Mutations in an antibody Fv directed at a Clostridioides difficile 3H domain-containing protein

The target was a 3H domain-containing protein from Clostridioides difficile, with this sequence: MRARGFEIIATPQGYIIYNQPYFTKQIKCKNHKDSKEIYDELKIIVDLGGIIKDVIVNHPTYGQITAELNIYSKMDIDNFMKKVETNEFKQLSVLTECSHIHTIEAIKEETIEAIVKELKDNGILS

The starting Fv, numbered sequentially along its heavy (H:) and light (L:) chains, was: VH: QVQLKESGPGLVAPSQSLSITCTVSGFSLTSYGVNWVRQPPGKGLEWLGMILLFGFTSYNSALKSRLSISKDNSKSQVFLKMNSLHTDDTARYYCARETGTAFAYWGQGTTLTVSS VL: DIQMTQSPASLSASVGETVTITCRASGNIDNKLAWYQQKQGKSPQLLVYYASTLADGVPSRFSGSGSGTQYSLKINSLQPEDFGSYYCQHIKRGPWTFGGGTKLEIK

A model of the two together, with the target as the first chain:
């Protein structure tokens, strides 16, 4: 059993102990033309205070496949984008060929709502 | 030369957890995925799950709640973990290289016996 | 999930005979089917992929055929080394399930 009752979270104001469940939502996103669109999607979520836990793809060859991402910050986005540009990602091409689902977490429900609205306004949701 | 080799505990008690390691050579885990397959004594092959490039995973639906596959690309190792073992989990466990078309390369397999 | 039904479960034949093993998929798999041979105590070895393409080093006496949901493996002029177990597997869309196997025994 994985307990998430207490976590230490860095914020602009310092560290807090997270003693309540995160609000969670799965969102379905359109496939991307290039790596810039991947970056822009992740940045919108993180800038609004969202955490990107994973990516889920219904791949035509592999079926439903899932990867943990655990993207909390701009640094995590940058590290992820380096991996996207490697040979490893090229062979799979999941984010440029397939629509995908992200599990998003946030401390506040209104953060989830803001994320969904912003992604919709930018034409990212499918 | 492409090679895969499984190593595991051999004998485990029921209700405990299994961890089996697949060590690969002759190819990079950043270029090819790895699948896990088991075979109970005298029975057929059962696909368990896979780990792909970038760490994507997928699992046999019936076993999904008990399985976890992970890897360490720098060590050329893939890990199969299975919780809450039953005697029915007694089998030979294989890893095989994946290319999206077929399993052309298999390890020799390692036997797990689940018994008191 | 797509299920594979393989028949027969066992088969007896003599050296020199021709045998056919079949697999039926519960849905269309678009020739994304592999055949494996497994000799006693050994790992499976790939024989055929994409329904009809022989893997490297596989003798031409093996052939695969079929389409849609029905597939076959034919072994012409059986040799002593051909006895063992045979499995089909679809690679259409994960989960990638195997057929139940066919044990080919010497008569």

All structures, and all gains or losses in binding, were computational estimates rather than measurements.

Round 1 introduced H:G55N + L:R93T. H:Gly55 had grazed Thr66, Ala67 and Glu88 of the target (whose residues carry no prefix), and L:Arg93 had brushed His59, Pro60, Thr61 and Gly63. Here the pair greatly raised predicted binding, and the variant became the template. H:Asn55 remained peripheral, but L:Thr93 hydrogen-bonded to the Gly63 backbone. H:Leu53 also reached Leu92, and H:Lys71 formed a salt bridge with Glu88, suggesting a better overall fit.

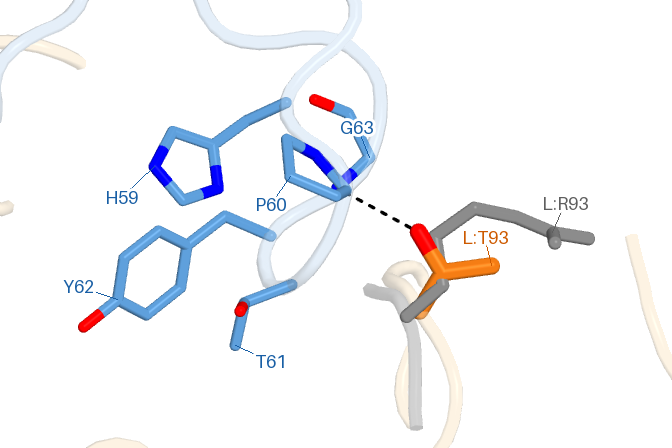
L:R93T beside target residues His59 to Gly63, with the old side chain gray, the new one orange and the target blue. These views use one predicted model apiece and draw its polar contacts as dashes; only those that persist from model to model count as bonds in the text.

Round 2 tested H:L53G + L:K92Y + L:G94A. H:Leu53 had rested against Glu88, Gln91 and Leu92, L:Lys92 had skimmed Pro60 and Thr61, and L:Gly94 had shared a backbone hydrogen bond with Thr61. The combination seemed to hurt modelled binding and was dropped. All three new residues made only glancing contact. Loss of the leucine's packing, of the Thr61 bond, or of both probably contributed.

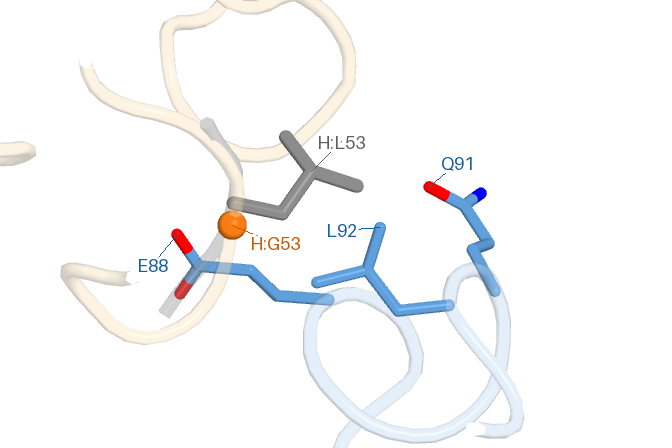
H:L53G with target residues Glu88, Gln91 and Leu92.

Round 3 combined H:L52R + H:N55K + H:T57Y. H:Leu52 had packed against Tyr62 and Ile65, H:Asn55 had grazed Thr66 and Ala67, and H:Thr57 had hydrogen-bonded to the backbone of strand residue Thr66. Predicted affinity turned out much lower. No reliable pose emerged, although placing a charged arginine against a largely nonpolar surface was a plausible cost.

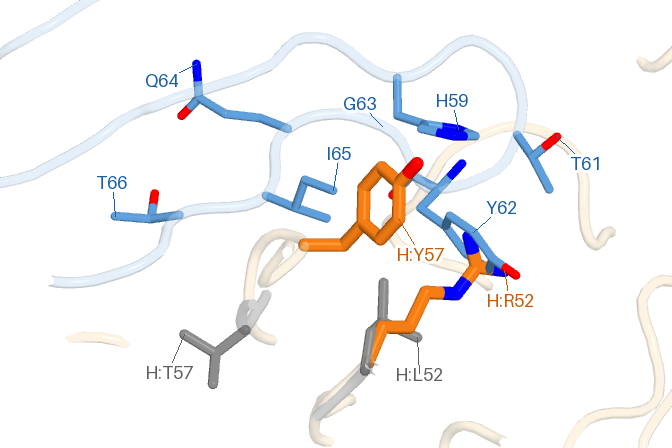
H:L52R + H:T57Y laid onto the template's pose, near target Tyr62, Ile65 and Thr66.

Round 4 made H:F54Q + H:F56W + L:K92Y. H:Phe54 had lain against Phe80, Lys83 and Phe89, with its backbone hydrogen-bonded to Glu88. H:Phe56 had covered Val55, Ile65, Thr66, Ala67, Leu92 and Val94, while L:Lys92 had skimmed Pro60 and Thr61. Relative to the template, the computed outcome was a large loss. H:Trp56 kept that patch and added Val57, and L:Tyr92 stayed marginal. H:Gln54 packed against Glu88 and Phe89 without the hydrogen bond, and the salt bridge and the H:Leu53 contact with Leu92 disappeared. Polar glutamine may have suited the aromatic surroundings poorly, or the bulkier tryptophan may have shifted the loop.

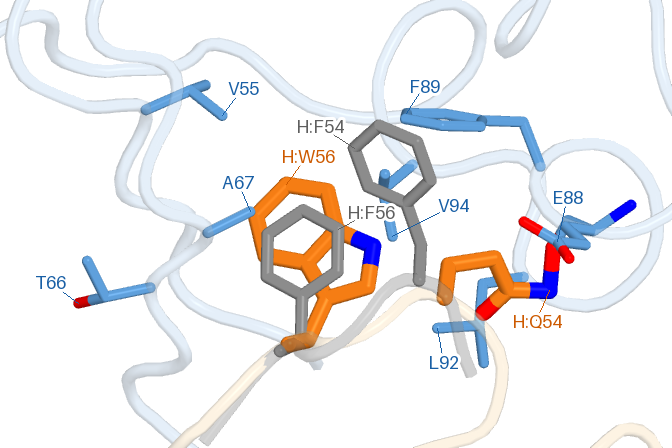
H:F54Q + H:F56W among target residues including Val55, Glu88, Phe89 and Leu92.

Round 5 introduced H:N55Q + H:F56Q, replacing the asparagine near Thr66 and Ala67 and the ring on the Val55, Ile65 and Leu92 patch. In predicted binding, the advantage went to the template by a wide margin. The variant could not be placed with confidence, possibly because a polar amide was a poor substitute for phenylalanine on aliphatic side chains.

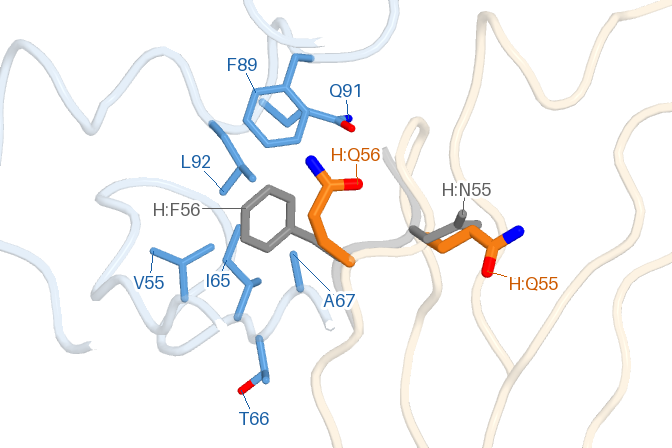
H:N55Q + H:F56Q near target Val55, Ile65, Thr66, Ala67 and Leu92.

Round 6 tested H:T30P + H:S31D in CDR-H1, where H:Thr30 had leaned on Glu88 and H:Ser31 had just reached Gln91. Introduced into the template, the pair produced a loss in computed binding. Both new residues made only faint contact. The salt bridge was lost, as was packing of H:Leu53 with Leu92 and H:Glu98 with Tyr62. Proline may have reshaped the loop, or aspartate may have been repelled by Glu88.

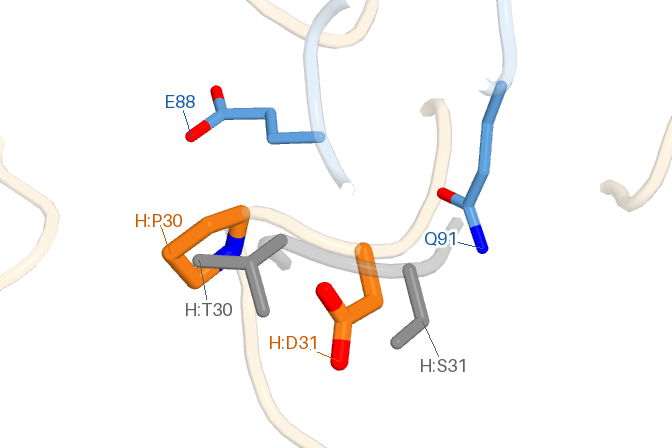
H:T30P + H:S31D with target Glu88 and Gln91.

Round 7 combined H:M50I + H:F56M + L:G94M. H:Met50 had contacted Tyr62, H:Phe56 the hydrophobic patch, and L:Gly94 the Thr61 backbone. Here the mutations sharply lowered predicted binding. With no dependable pose, the cause was uncertain, but keeping side chains nonpolar appeared insufficient when their shapes changed.

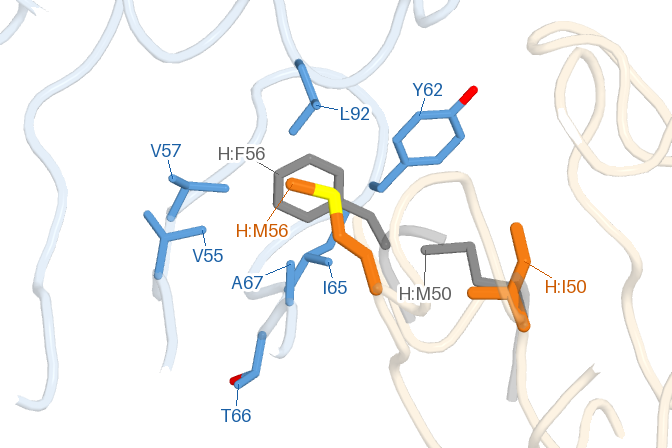
H:M50I + H:F56M near target Val55, Tyr62, Ile65 and Leu92.

Round 8 made H:F56S + H:T57A, at the residues that had covered the hydrophobic patch and bonded to Thr66. The pair seemed to hurt modelled binding severely, and no trustworthy pose was obtained. Serine was probably too small and polar for the patch, while alanine lacked threonine's hydrogen-bonding hydroxyl.

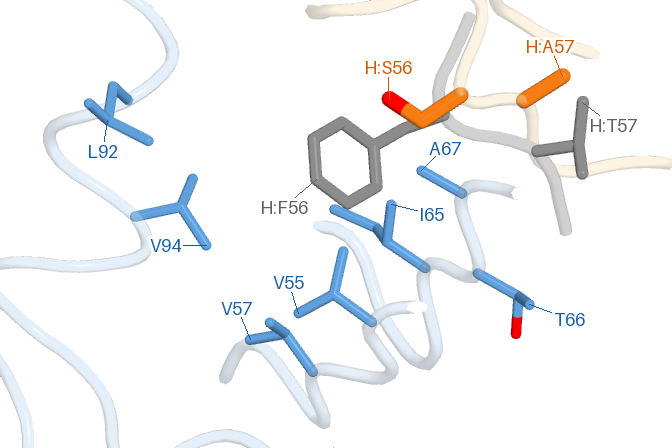
H:F56S + H:T57A near target Val55, Ile65, Thr66 and Val94.

Round 9 introduced H:L53A + L:G94S. The leucine had packed against Glu88, Gln91 and Leu92, and the glycine had bonded to Thr61. Predicted affinity came out far lower. H:Ala53 held no consistent contact, and L:Ser94 bonded to the Tyr62 backbone instead. Glu88 lost its links to both H:Phe54 and H:Lys71, suggesting that the Fv had shifted away from this helical region.

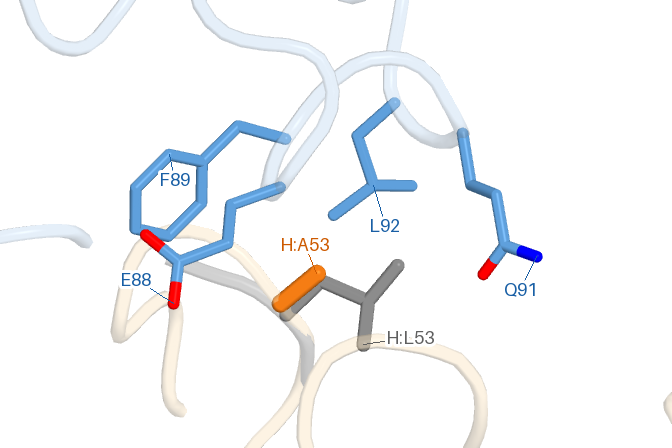
H:L53A with target Glu88, Phe89, Gln91 and Leu92.

Round 10 tested H:F54I + H:T57S. H:Phe54 had engaged Phe80, Lys83, Glu88 and Phe89, and H:Thr57 had bonded to Thr66. Against the template, the computed result was a large loss. H:Ser57 preserved the Thr66 bonds, but H:Ile54 merely grazed Lys83. H:Phe56 lost Leu92, and the salt bridge broke. This pointed to position 54, where a beta-branched side chain may have fitted poorly.

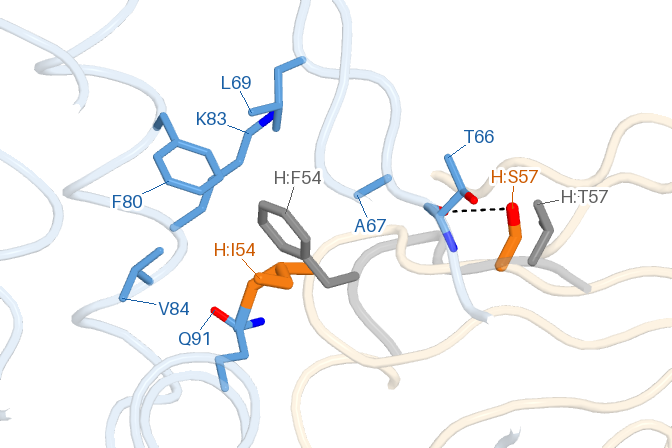
H:F54I + H:T57S near target Thr66, Phe80 and Lys83.

Round 11 combined H:F54Q + H:N55W + L:G94Q. The phenylalanine had packed around Phe80 and Phe89, the asparagine had brushed Thr66 and Ala67, and the glycine had bonded to Thr61. The predicted advantage lay heavily with the template. No convincing pose was found, leaving lost hydrophobic packing and crowding by the larger residues as possible causes.

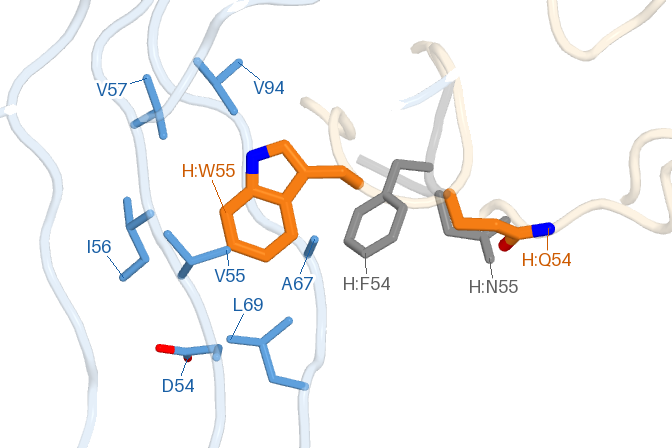
H:F54Q + H:N55W laid onto the template's pose, near target Val55, Ala67, Leu69 and Val94.

Round 12 made H:S58G + H:G100D + L:W96F. H:Ser58 had hydrogen-bonded to the Gln64 backbone, while Thr61 and Tyr62 had been touched lightly by H:Gly100 and firmly by L:Trp96. Placed in the template, the mutations produced a gain in predicted binding and were carried forward. H:Gly58 only skimmed Gln64 and Ile65, H:Asp100 had no stable contact, and L:Phe96 retained packing with Tyr62 alone. These reduced contacts did not explain the gain.

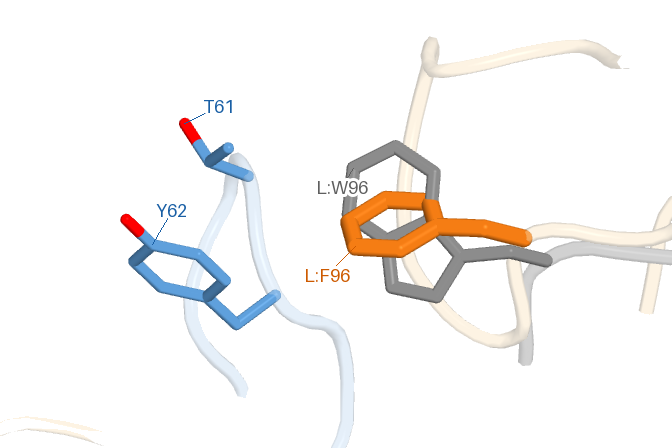
L:W96F with target Thr61 and Tyr62.

Round 13 introduced H:F54L + H:E98L. H:Phe54 had contacted Phe80, Lys83 and Phe89 and bonded to Glu88, and H:Glu98 had rested on Tyr62. Here the pair raised computed binding and joined the template. H:Leu54 packed against Glu88 and Phe89 and, unlike glutamine or isoleucine earlier, kept the backbone hydrogen bond. H:Leu98 only brushed Tyr62, and the salt bridge was lost. Leucine's shape may have suited position 54, or removing a charge beside Tyr62 may have helped.

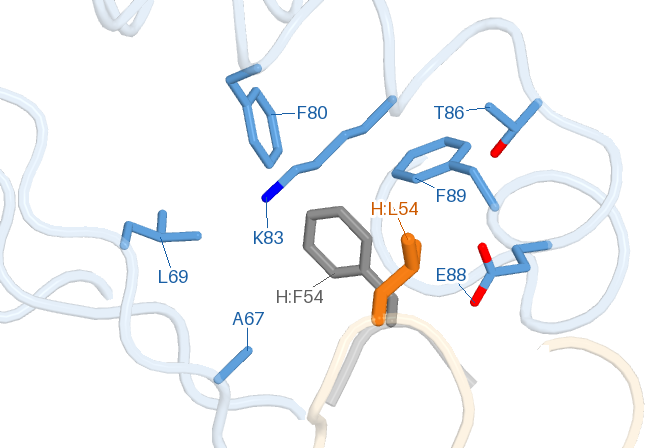
H:F54L near target Phe80, Lys83, Glu88 and Phe89.

Round 14 tested H:N55G + L:G94A. H:Asn55 had grazed Thr66 and Ala67, and L:Gly94 had bonded to the Thr61 backbone. The pair seemed to hurt predicted binding greatly. H:Gly55 and L:Ala94 kept those contacts, and the alanine added packing with Tyr62. However, H:Thr30 lost its packing with Glu88, H:Leu54 its bond to Glu88, and L:Thr93 its bond to Gly63. Either a looser CDR-H2 or an added methyl group in CDR-L3 may have displaced the Fv.

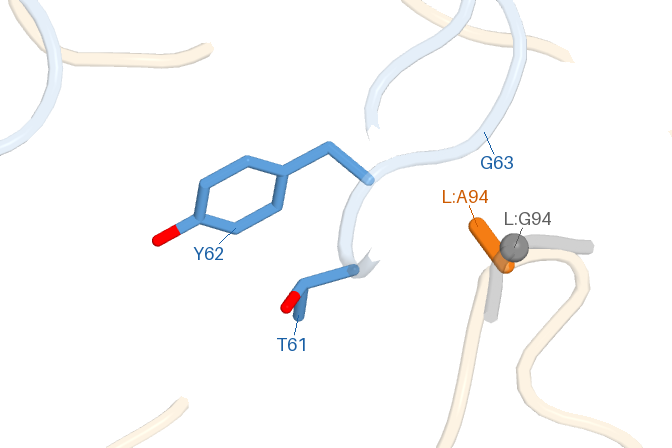
L:G94A with target Thr61, Tyr62 and Gly63.

The best design came from round 13, had a confidently modelled interface and was predicted to bind far better than the start. It carried H:G55N + L:R93T, H:S58G + H:G100D + L:W96F, and H:F54L + H:E98L, giving: VH: QVQLKESGPGLVAPSQSLSITCTVSGFSLTSYGVNWVRQPPGKGLEWLGMILLLNFTGYNSALKSRLSISKDNSKSQVFLKMNSLHTDDTARYYCARLTDTAFAYWGQGTTLTVSS VL: DIQMTQSPASLSASVGETVTITCRASGNIDNKLAWYQQKQGKSPQLLVYYASTLADGVPSRFSGSGSGTQYSLKINSLQPEDFGSYYCQHIKTGPFTFGGGTKLEIK

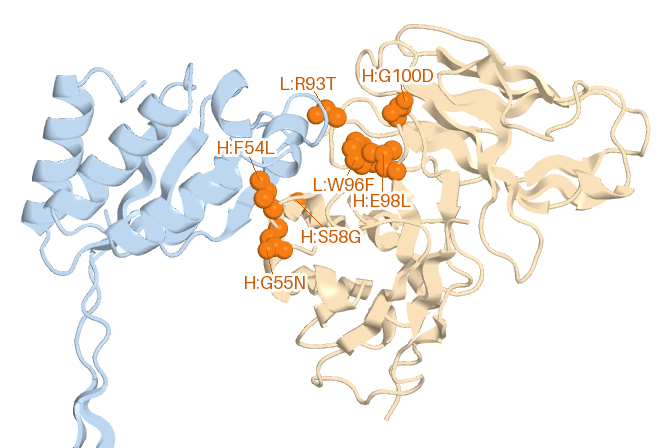
The final complex, with the target pale blue, the Fv pale orange and side chains that differ from the start as orange spheres.

Because no mutation was tested alone, preferences at single positions remained inferences. The predictions favored an interface carried by hydrophobic CDR-H2 side chains: H:Phe56 on the patch around Val55, Ile65 and Leu92, H:Met50 and H:Leu52 against Tyr62, and H:Leu53 against Glu88 and Gln91. Heavy-chain position 54 suited leucine or phenylalanine, packed against Phe89 with its backbone bonded to Glu88. The favored designs also hydrogen-bonded to the target's backbone through H:Thr57, L:Thr93 and L:Gly94, and kept H:Asn55 and an aromatic ring at light-chain position 96. The H:Lys71 salt bridge appeared dispensable. The predictions disfavored combinations that put polar or charged residues at heavy-chain positions 52, 54 or 56, shortened H:Leu53, or replaced H:Phe56 or L:Gly94 with any of the residues tried.